Engineer: The target is an alpha-galactosidase NEW3 domain-containing protein from a Euryarchaeota archaeon: MIRISTMFIPYKLVLSEKRPVALEISIKNTGAESRLTSILVEVPYELSLNAGGYVRRKEQRLGTLKPGETKKITFYIFPKPTTGPGDYEIVITAMEHLDDYTYVAGETTKTVTLKVV

The starting binder is an antibody Fv, numbered sequentially along each chain: VH: DVQLQESGPSLVKPSQTLSLTCSVTGDIEEYTAWSWIRKFPGNRLEYMGYVDTLDDIDYNPSLKSRISITRDTSKNQYYLDLNSVTTEDTATYYCANLQNGYWGQGTLVTVSA VL: DIVLTQSPATLSVTPGNSVSLSCRASQSVRDRLHWYQQKSHESPRLLIKYASRRASGIPSRFRGRGRGTRFRLSINSVETEDFGMYFCQQGDELPLTFGGGTKLEIK

Modelled complex:
């Protein structure tokens, strides 16, 4: 079983500052077996996962997580010139794979809210 | 005003690595991204990949593991390496800041024995 | 990959007349569709971003419309400097992709 933990740094996106927030994600294998693992992060259209403003989803391959192992990954979330204040949902999916990354044997999903002011 | 300029060899032999530099001058946004795009004979455009200010990188799967994009922030330079080229890689290569619509002038690279 | 199909391949027009260029996406790109002009021996020039927003310095005779899978670029009263290639580009999903282009030429 995969456990997803998250933190925004800083905890809100301040539009006037014109800088991204970091989304730190910790992925822990709480099961008894090693798991080939990847993560998918998705943002709403008002935000972007790259500084250019055109990436709304991004996958990262984590390799095999041993029982009890935690891996940390950071994504940056950027506003666009048209982004307004509000609460935005970020969807994080951890995928467990058989043999290679093509086959998904299980998923764990967490939705977190980024406050934008 | 921002200017982008590609530089590198105009002729590369098959099986070698194509290496290009994008030099950027002018007032550059703190958080932005730089892309490599090529135009083949016949006017077909292909996105190759990007690197952004926080070193987020993406490569077009069509280029598989042949492509590498890197940067040197102290020089405002962005680099493209394309390994194991064939004549199919003959194209005009552009660096671009797609967010603002800034493109370099392009450099024609011919792959020929 | 999202395929962008532009039509017609070539469009002949007398200056002063109006034209409309089509771009069709193989799946919804919402409003993440951009238009470029490229003249001979020049770099692409961004005309329209997000389907309908003119880029800085672009004349009002250029108008973009559409959402989802069907998009059009209109040029009212074509001027002689408007002849050249026009490309659409989607920014909804990586890899970014371009249409095959429409050549606008003098009739």
């Amino acid at each position: 079983m995969i456990r997803i933990s998250t933190m925004f740094i800083p905890y809100k996106l301040v539009l006037s500052e014109k800088r991204p927030v970091a989304l730190e994600i910790s992925i822990k294998n709480t099961g008894a077996e090693s798991r080939l693992t990847s993560i998918l992060v998705e943002v709403p259209y008002e935000l972007s996962l790259n500084a250019g403003g055109y990436v709304r989803r991004k996958e990262q391959r984590l390799g095999t997580l041993k029982p009890g192992e935690t891996k940390k990954i950071t994504f940056y979330i950027f506003p666009k010139p048209t982004t307004g204040p509000g609460d935005y949902e970020i969807v994080i999916t951890a995928m467990e794979h058989l043999d290679d990354y093509t086959y998904v044997a299980g998923e764990t999903t967490k939705t977190v809210t980024l406050k934008v002011v | 005003d921002v200017q982008l300029q590609e530089s590198g060899p105009s002729l590369v032999k098959p099986s070698q690595t194509l290496s290009l530099t994008c030099s950027v001058t002018g007032d550059i946004e703190e958080y932005t991204a730089w892309s490599w795009i090529r135009k083949f004979p016949g006017n077909r455009l292909e996105y190759m990949g990007y690197v952004d200010t926080l070193d987020d990188i993406d490569y077009n799967p069509s280029l598989k593991s042949r492509i590498s994009i890197t940067r040197d922030t102290s020089k405002n330079q962005y680099y493209l390496d394309l390994n194991s080229v064939t004549t199919e890689d003959t194209a005009t290569y552009y660096c671009a800041n797609l967010q603002n619509g800034y493109w370099g002038q392009g450099t024609l690279v011919t792959v020929s024995a | 990959d999202i395929v962008l199909t532009q039509s017609p391949a070539t469009l002949s027009v007398t200056p002063g007349n109006s034209v409309s260029l089509s771009c069709r996406a193989s799946q919804s790109v919402r409003d993440r569709l951009h238009w470029y002009q490229q003249k001979s021996h020049e770099s692409p020039r961004l005309l329209i971003k997000y389907a309908s927003r003119r880029a800085s310095g672009i004349p009002s005779r250029f108008r973009g419309r559409g959402r989802g899978t069907r998009f059009r670029l209109s040029i009212n009263s074509v001027e002689t400097e408007d002849f050249g290639m026009y490309f659409c580009q989607q920014g909804d999903e990586l890899p970014l992709t371009f249409g095959g282009g429409t050549k606008l030429e003098i009739k």

Where do they meet?

Analyst: Mostly on target loops, around R19, Y45, N50 to R56 and F78 to T82, plus strand residues K58 and Y76. Residues marked heavy or light are the binder's; the rest are the target's. Every structure and binding outcome here is computed, not measured.

Engineer: Heavy L54 rests against Y76 and F78, heavy T32 grazes A51 and G52, and light Y50 grazes K80. How does heavy T32E + heavy L54N + light Y50V affect binding?

Analyst: It sharply erodes predicted binding. No reliable pose emerges, so contacts cannot identify the culprit.

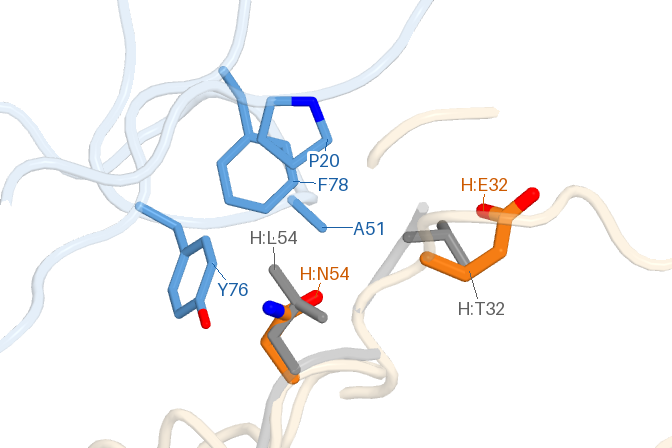
Heavy L54N and heavy T32E, old side chains gray and new orange, with target P20, A51, Y76 and F78 in blue. Only one of the repeated predictions is pictured each time, with dashes for its possible hydrogen bonds; the text follows the consensus of the predictions, so the two can differ.

Engineer: Light R53 brushes T82, and light D92 salt-bridges R56. Is light R53Y + light D92Q an improvement?

Analyst: No, a predicted step backward. The pose shifts, light Y53 has no stable contact, and light Q92 only skims Y45. Losing the bridge may contribute.

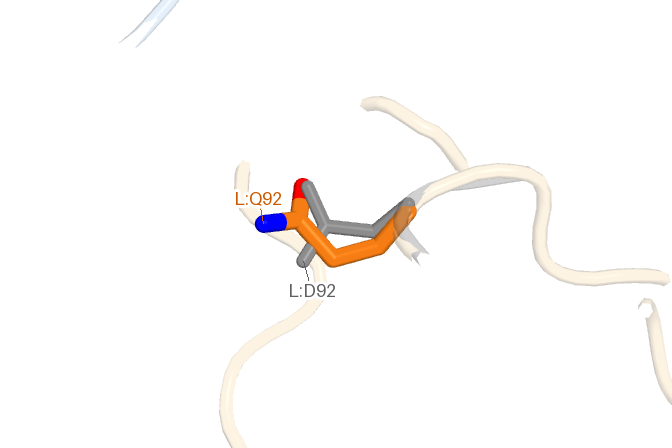
Light D92Q, with the old binder overlaid on the new pose.

Engineer: Heavy L54 contacts Y76 and F78, while heavy D56 salt-bridges K58. Does heavy L54T + heavy D56F improve binding?

Analyst: No, modelled binding declines steeply, with no dependable pose. Losing either hydrophobic packing or the charge pair could be responsible.

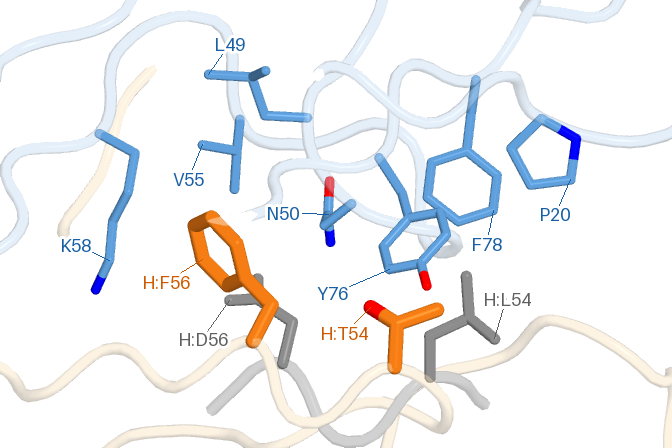
Heavy L54T and heavy D56F with target K58, Y76 and F78.

Engineer: Heavy Y31 lies against R19, P20 and F78, heavy S35 hydrogen-bonds Y54, and heavy D56 pairs with K58. Does heavy Y31H + heavy S35H + heavy D56Y raise affinity?

Analyst: No, predicted affinity drops greatly. The binder has no trustworthy placement, and the three effects cannot be separated.

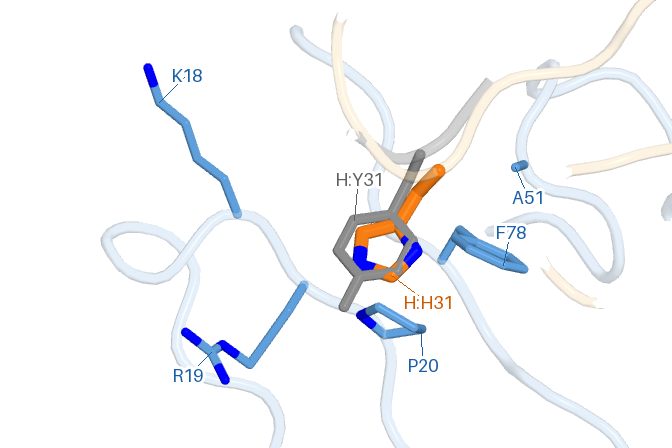
Heavy Y31H, overlaid on the earlier pose, with target R19, P20 and F78.

Engineer: Light R32 leans on Y45, hydrogen-bonds its backbone and sits near K80. Will light R32D engage the target more strongly?

Analyst: Yes, more strongly in the prediction, making this the current lead. Light D32 salt-bridges K80, probably turning repulsion into attraction. Light Y50 settles against K80, P81 and T82, although some heavy-chain contacts with K58 and G52 disappear.

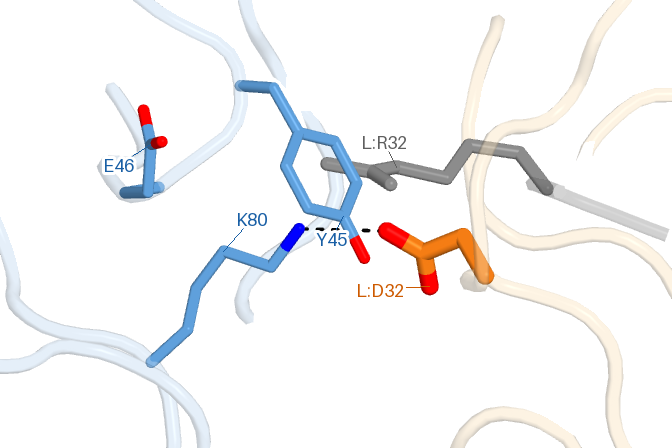
Light R32D with target Y45 and K80.

Engineer: Light R30 contacts Y45 near the like-charged R56, and light D31 grazes Y45 and T82. Is light R30S + light D31K beneficial, detrimental or neutral?

Analyst: Beneficial, as computed, and both carry forward. Light S30 keeps the Y45 contact, light K31 has no steady partner, and heavy Q99 regains G52. Less repulsion from R56 might help, but neither change is isolated.

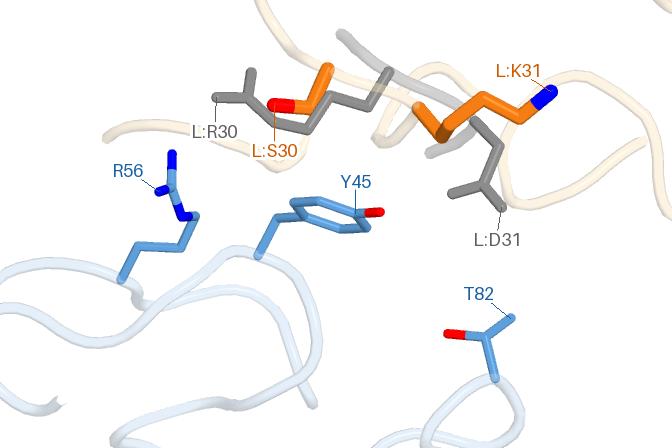
Light R30S and light D31K with target Y45, R56 and T82.

Engineer: Heavy Y31 covers R19, P20 and F78, heavy T53 brushes A51, and light L94 meets V55. What does heavy Y31W + heavy T53A + light L94Y do?

Analyst: It severely weakens predicted binding, leaving no convincing pose. The larger aromatics may crowd the interface.

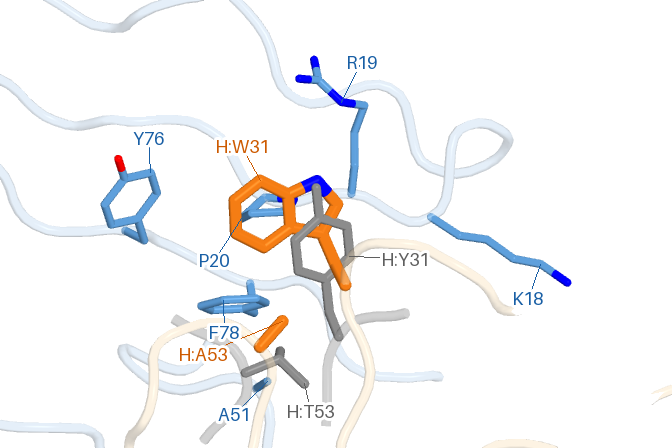
Heavy Y31W and heavy T53A with target R19, P20, A51 and F78.

Engineer: Heavy S35 hydrogen-bonds Y54, heavy L98 skims it, and heavy D56 pairs with K58. Does heavy S35K + heavy D56N + heavy L98F beat the current lead?

Analyst: No, a large predicted step backward. Without a reliable pose, crowding around Y54 and the missing negative charge are only candidate explanations.

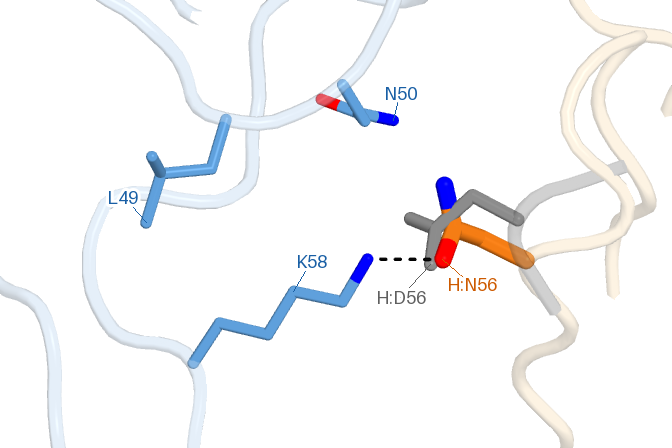
Heavy D56N with target N50 and K58.

Engineer: Heavy Q99 rests on G52. Does heavy Q99N improve binding?

Analyst: No, modelled binding is on a par, so the current lead stays. The shorter amide keeps G52 and hydrogen-bonds the A51 backbone, while heavy E30 and heavy Y31 gain polar contacts with R19. These additions bring no evident advantage.

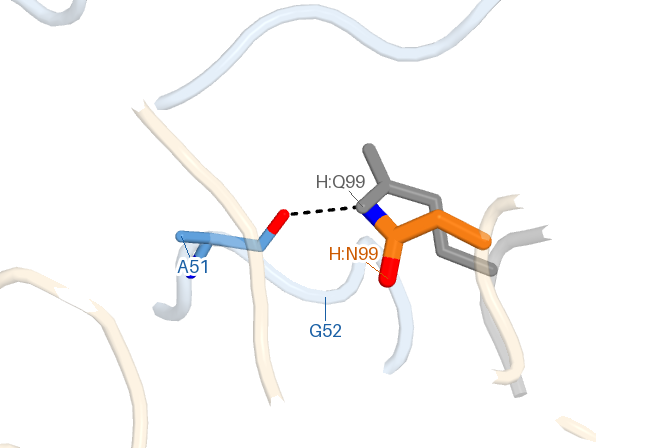
Heavy Q99N with target A51 and G52.

Engineer: Heavy D56 salt-bridges K58. Does heavy D56Y alone raise affinity?

Analyst: No, predicted affinity plunges, and no credible pose remains. Tyrosine, like phenylalanine and asparagine earlier, removes the charge, suggesting that this bridge anchors the binder.

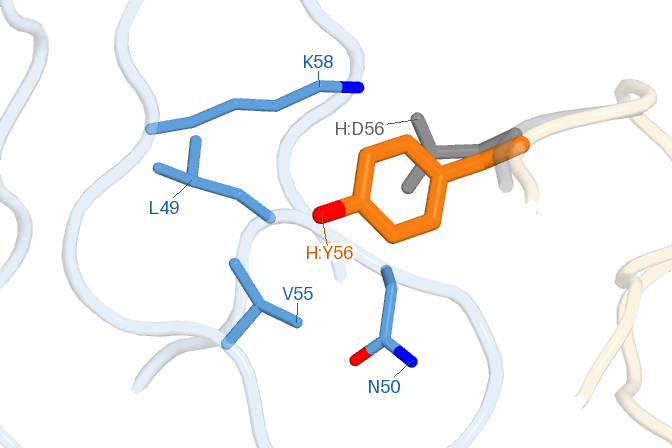
Heavy D56Y with target N50, V55 and K58.

Engineer: Heavy A33 grazes N50, G52 and Y54, heavy Q99 contacts G52, and light S30 contacts Y45. Will heavy A33L + heavy Q99N + light S30R engage more strongly?

Analyst: Yes, stronger engagement is predicted, and all three join the current lead. Heavy L33 nestles against A51, G52 and Y54, heavy N99 hydrogen-bonds the A51 backbone, and light R30 meets Y45, again near R56. Hydrogen bonds to N50 and Y45 appear, while heavy S35 loses its bond to Y54. Leucine plausibly fills spare space, though its contribution is not isolated.

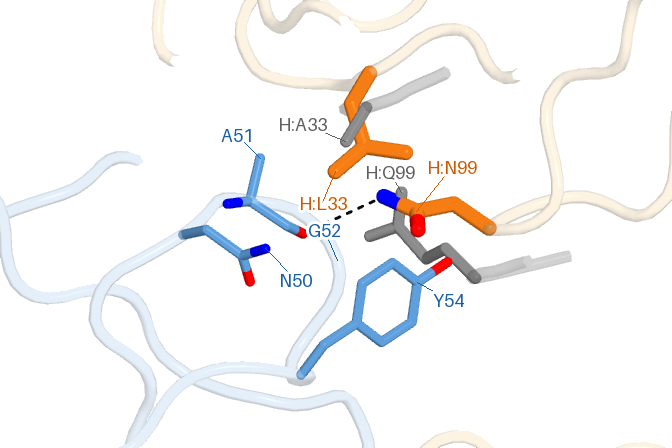
Heavy A33L and heavy Q99N with target A51, G52 and Y54.

Engineer: Heavy T32 brushes A51, light L94 contacts Y54 and V55, and light L96 contacts Y54. Which label fits heavy T32I + light L94F + light L96M?

Analyst: Strongly detrimental in the prediction, with no dependable pose. Replacing both leucines may spoil the fit around Y54.

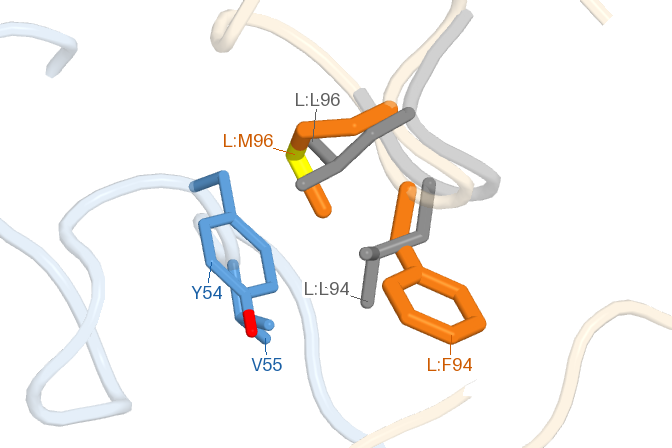
Light L94F and light L96M with target Y54 and V55.

Engineer: Light R53 now rests on T82, and light L96 on Y54. How does light R53S + light L96M affect binding?

Analyst: It greatly erodes computed binding. Light S53 has no lasting contact. Light M96 still meets Y54, but heavy Y50 loses Y54, heavy L33 loses A51 and light Y50 loses K80. Either change might loosen the surrounding packing.

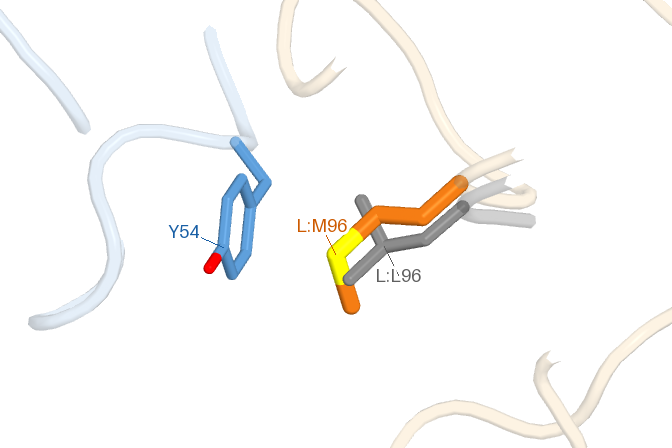
Light L96M with target Y54.

Engineer: Light D32 contacts and hydrogen-bonds Y45, and salt-bridges K80. Is light D32S an improvement?

Analyst: No, a predicted setback. Serine only grazes K80, which light Y50 also loses, and light R53 shifts from T82 to P81. With aspartate outperforming both arginine and serine, the negative charge itself seems useful.

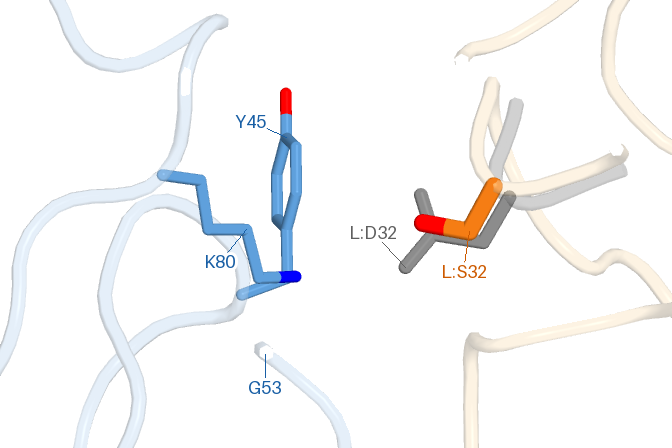
Light D32S with target Y45 and K80.

Engineer: Light Y50 lies across K80, P81 and T82. Does light Y50E improve binding?

Analyst: No, modelled binding declines sharply. Glutamate merely skims P81 and T82, and light R53 loses T82. Despite the nearby lysine, this spot apparently needs a broad ring more than another acid.

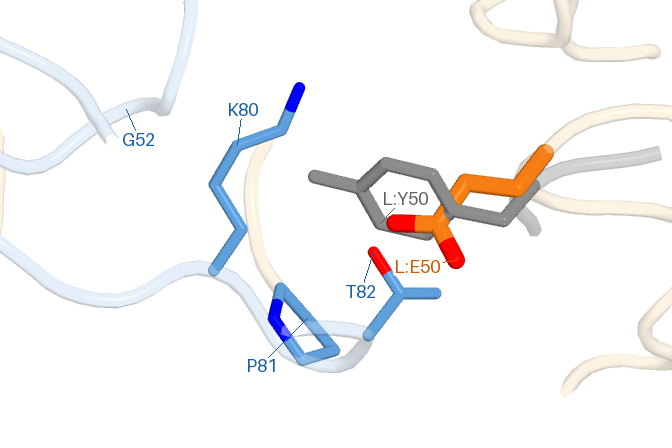
Light Y50E with target K80, P81 and T82.

Engineer: Which design is best overall?

Analyst: The one carrying heavy A33L + heavy Q99N + light D31K + light R32D, predicted to be far better than the start, with a confidently modelled interface: VH: DVQLQESGPSLVKPSQTLSLTCSVTGDIEEYTLWSWIRKFPGNRLEYMGYVDTLDDIDYNPSLKSRISITRDTSKNQYYLDLNSVTTEDTATYYCANLNNGYWGQGTLVTVSA VL: DIVLTQSPATLSVTPGNSVSLSCRASQSVRKDLHWYQQKSHESPRLLIKYASRRASGIPSRFRGRGRGTRFRLSINSVETEDFGMYFCQQGDELPLTFGGGTKLEIK

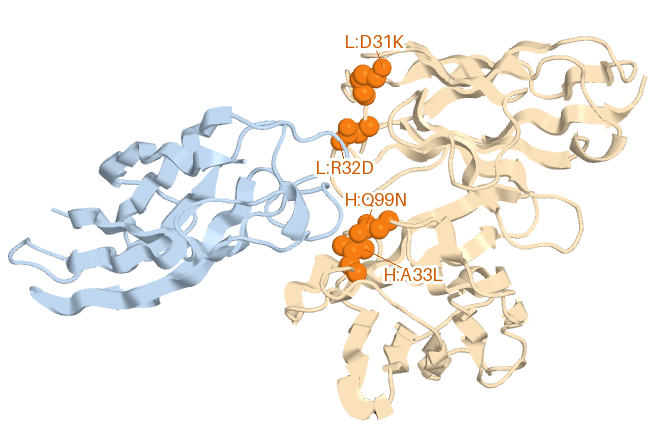
The final complex, target pale blue and binder pale orange, with side chains that differ from the start as orange spheres.

Engineer: What does this target want from a binder?

Analyst: The predictions favor acids facing its lysines, heavy D56 at K58 and light D32 at K80, and aromatic light Y50 across K80 to T82. Single changes support all three.

Less directly, they favor acidic light D92 at R56, heavy Y31 against R19 and P20, and leucines for packing: heavy L33, light L94 and light L96 around Y54, and heavy L54 against Y76 and F78.

They argue against removing those acids, placing a positive charge at light position 32, or trading the light Y50 ring for an acid. Reshaping the established leucine contacts also looks risky, although that evidence comes only from combined changes.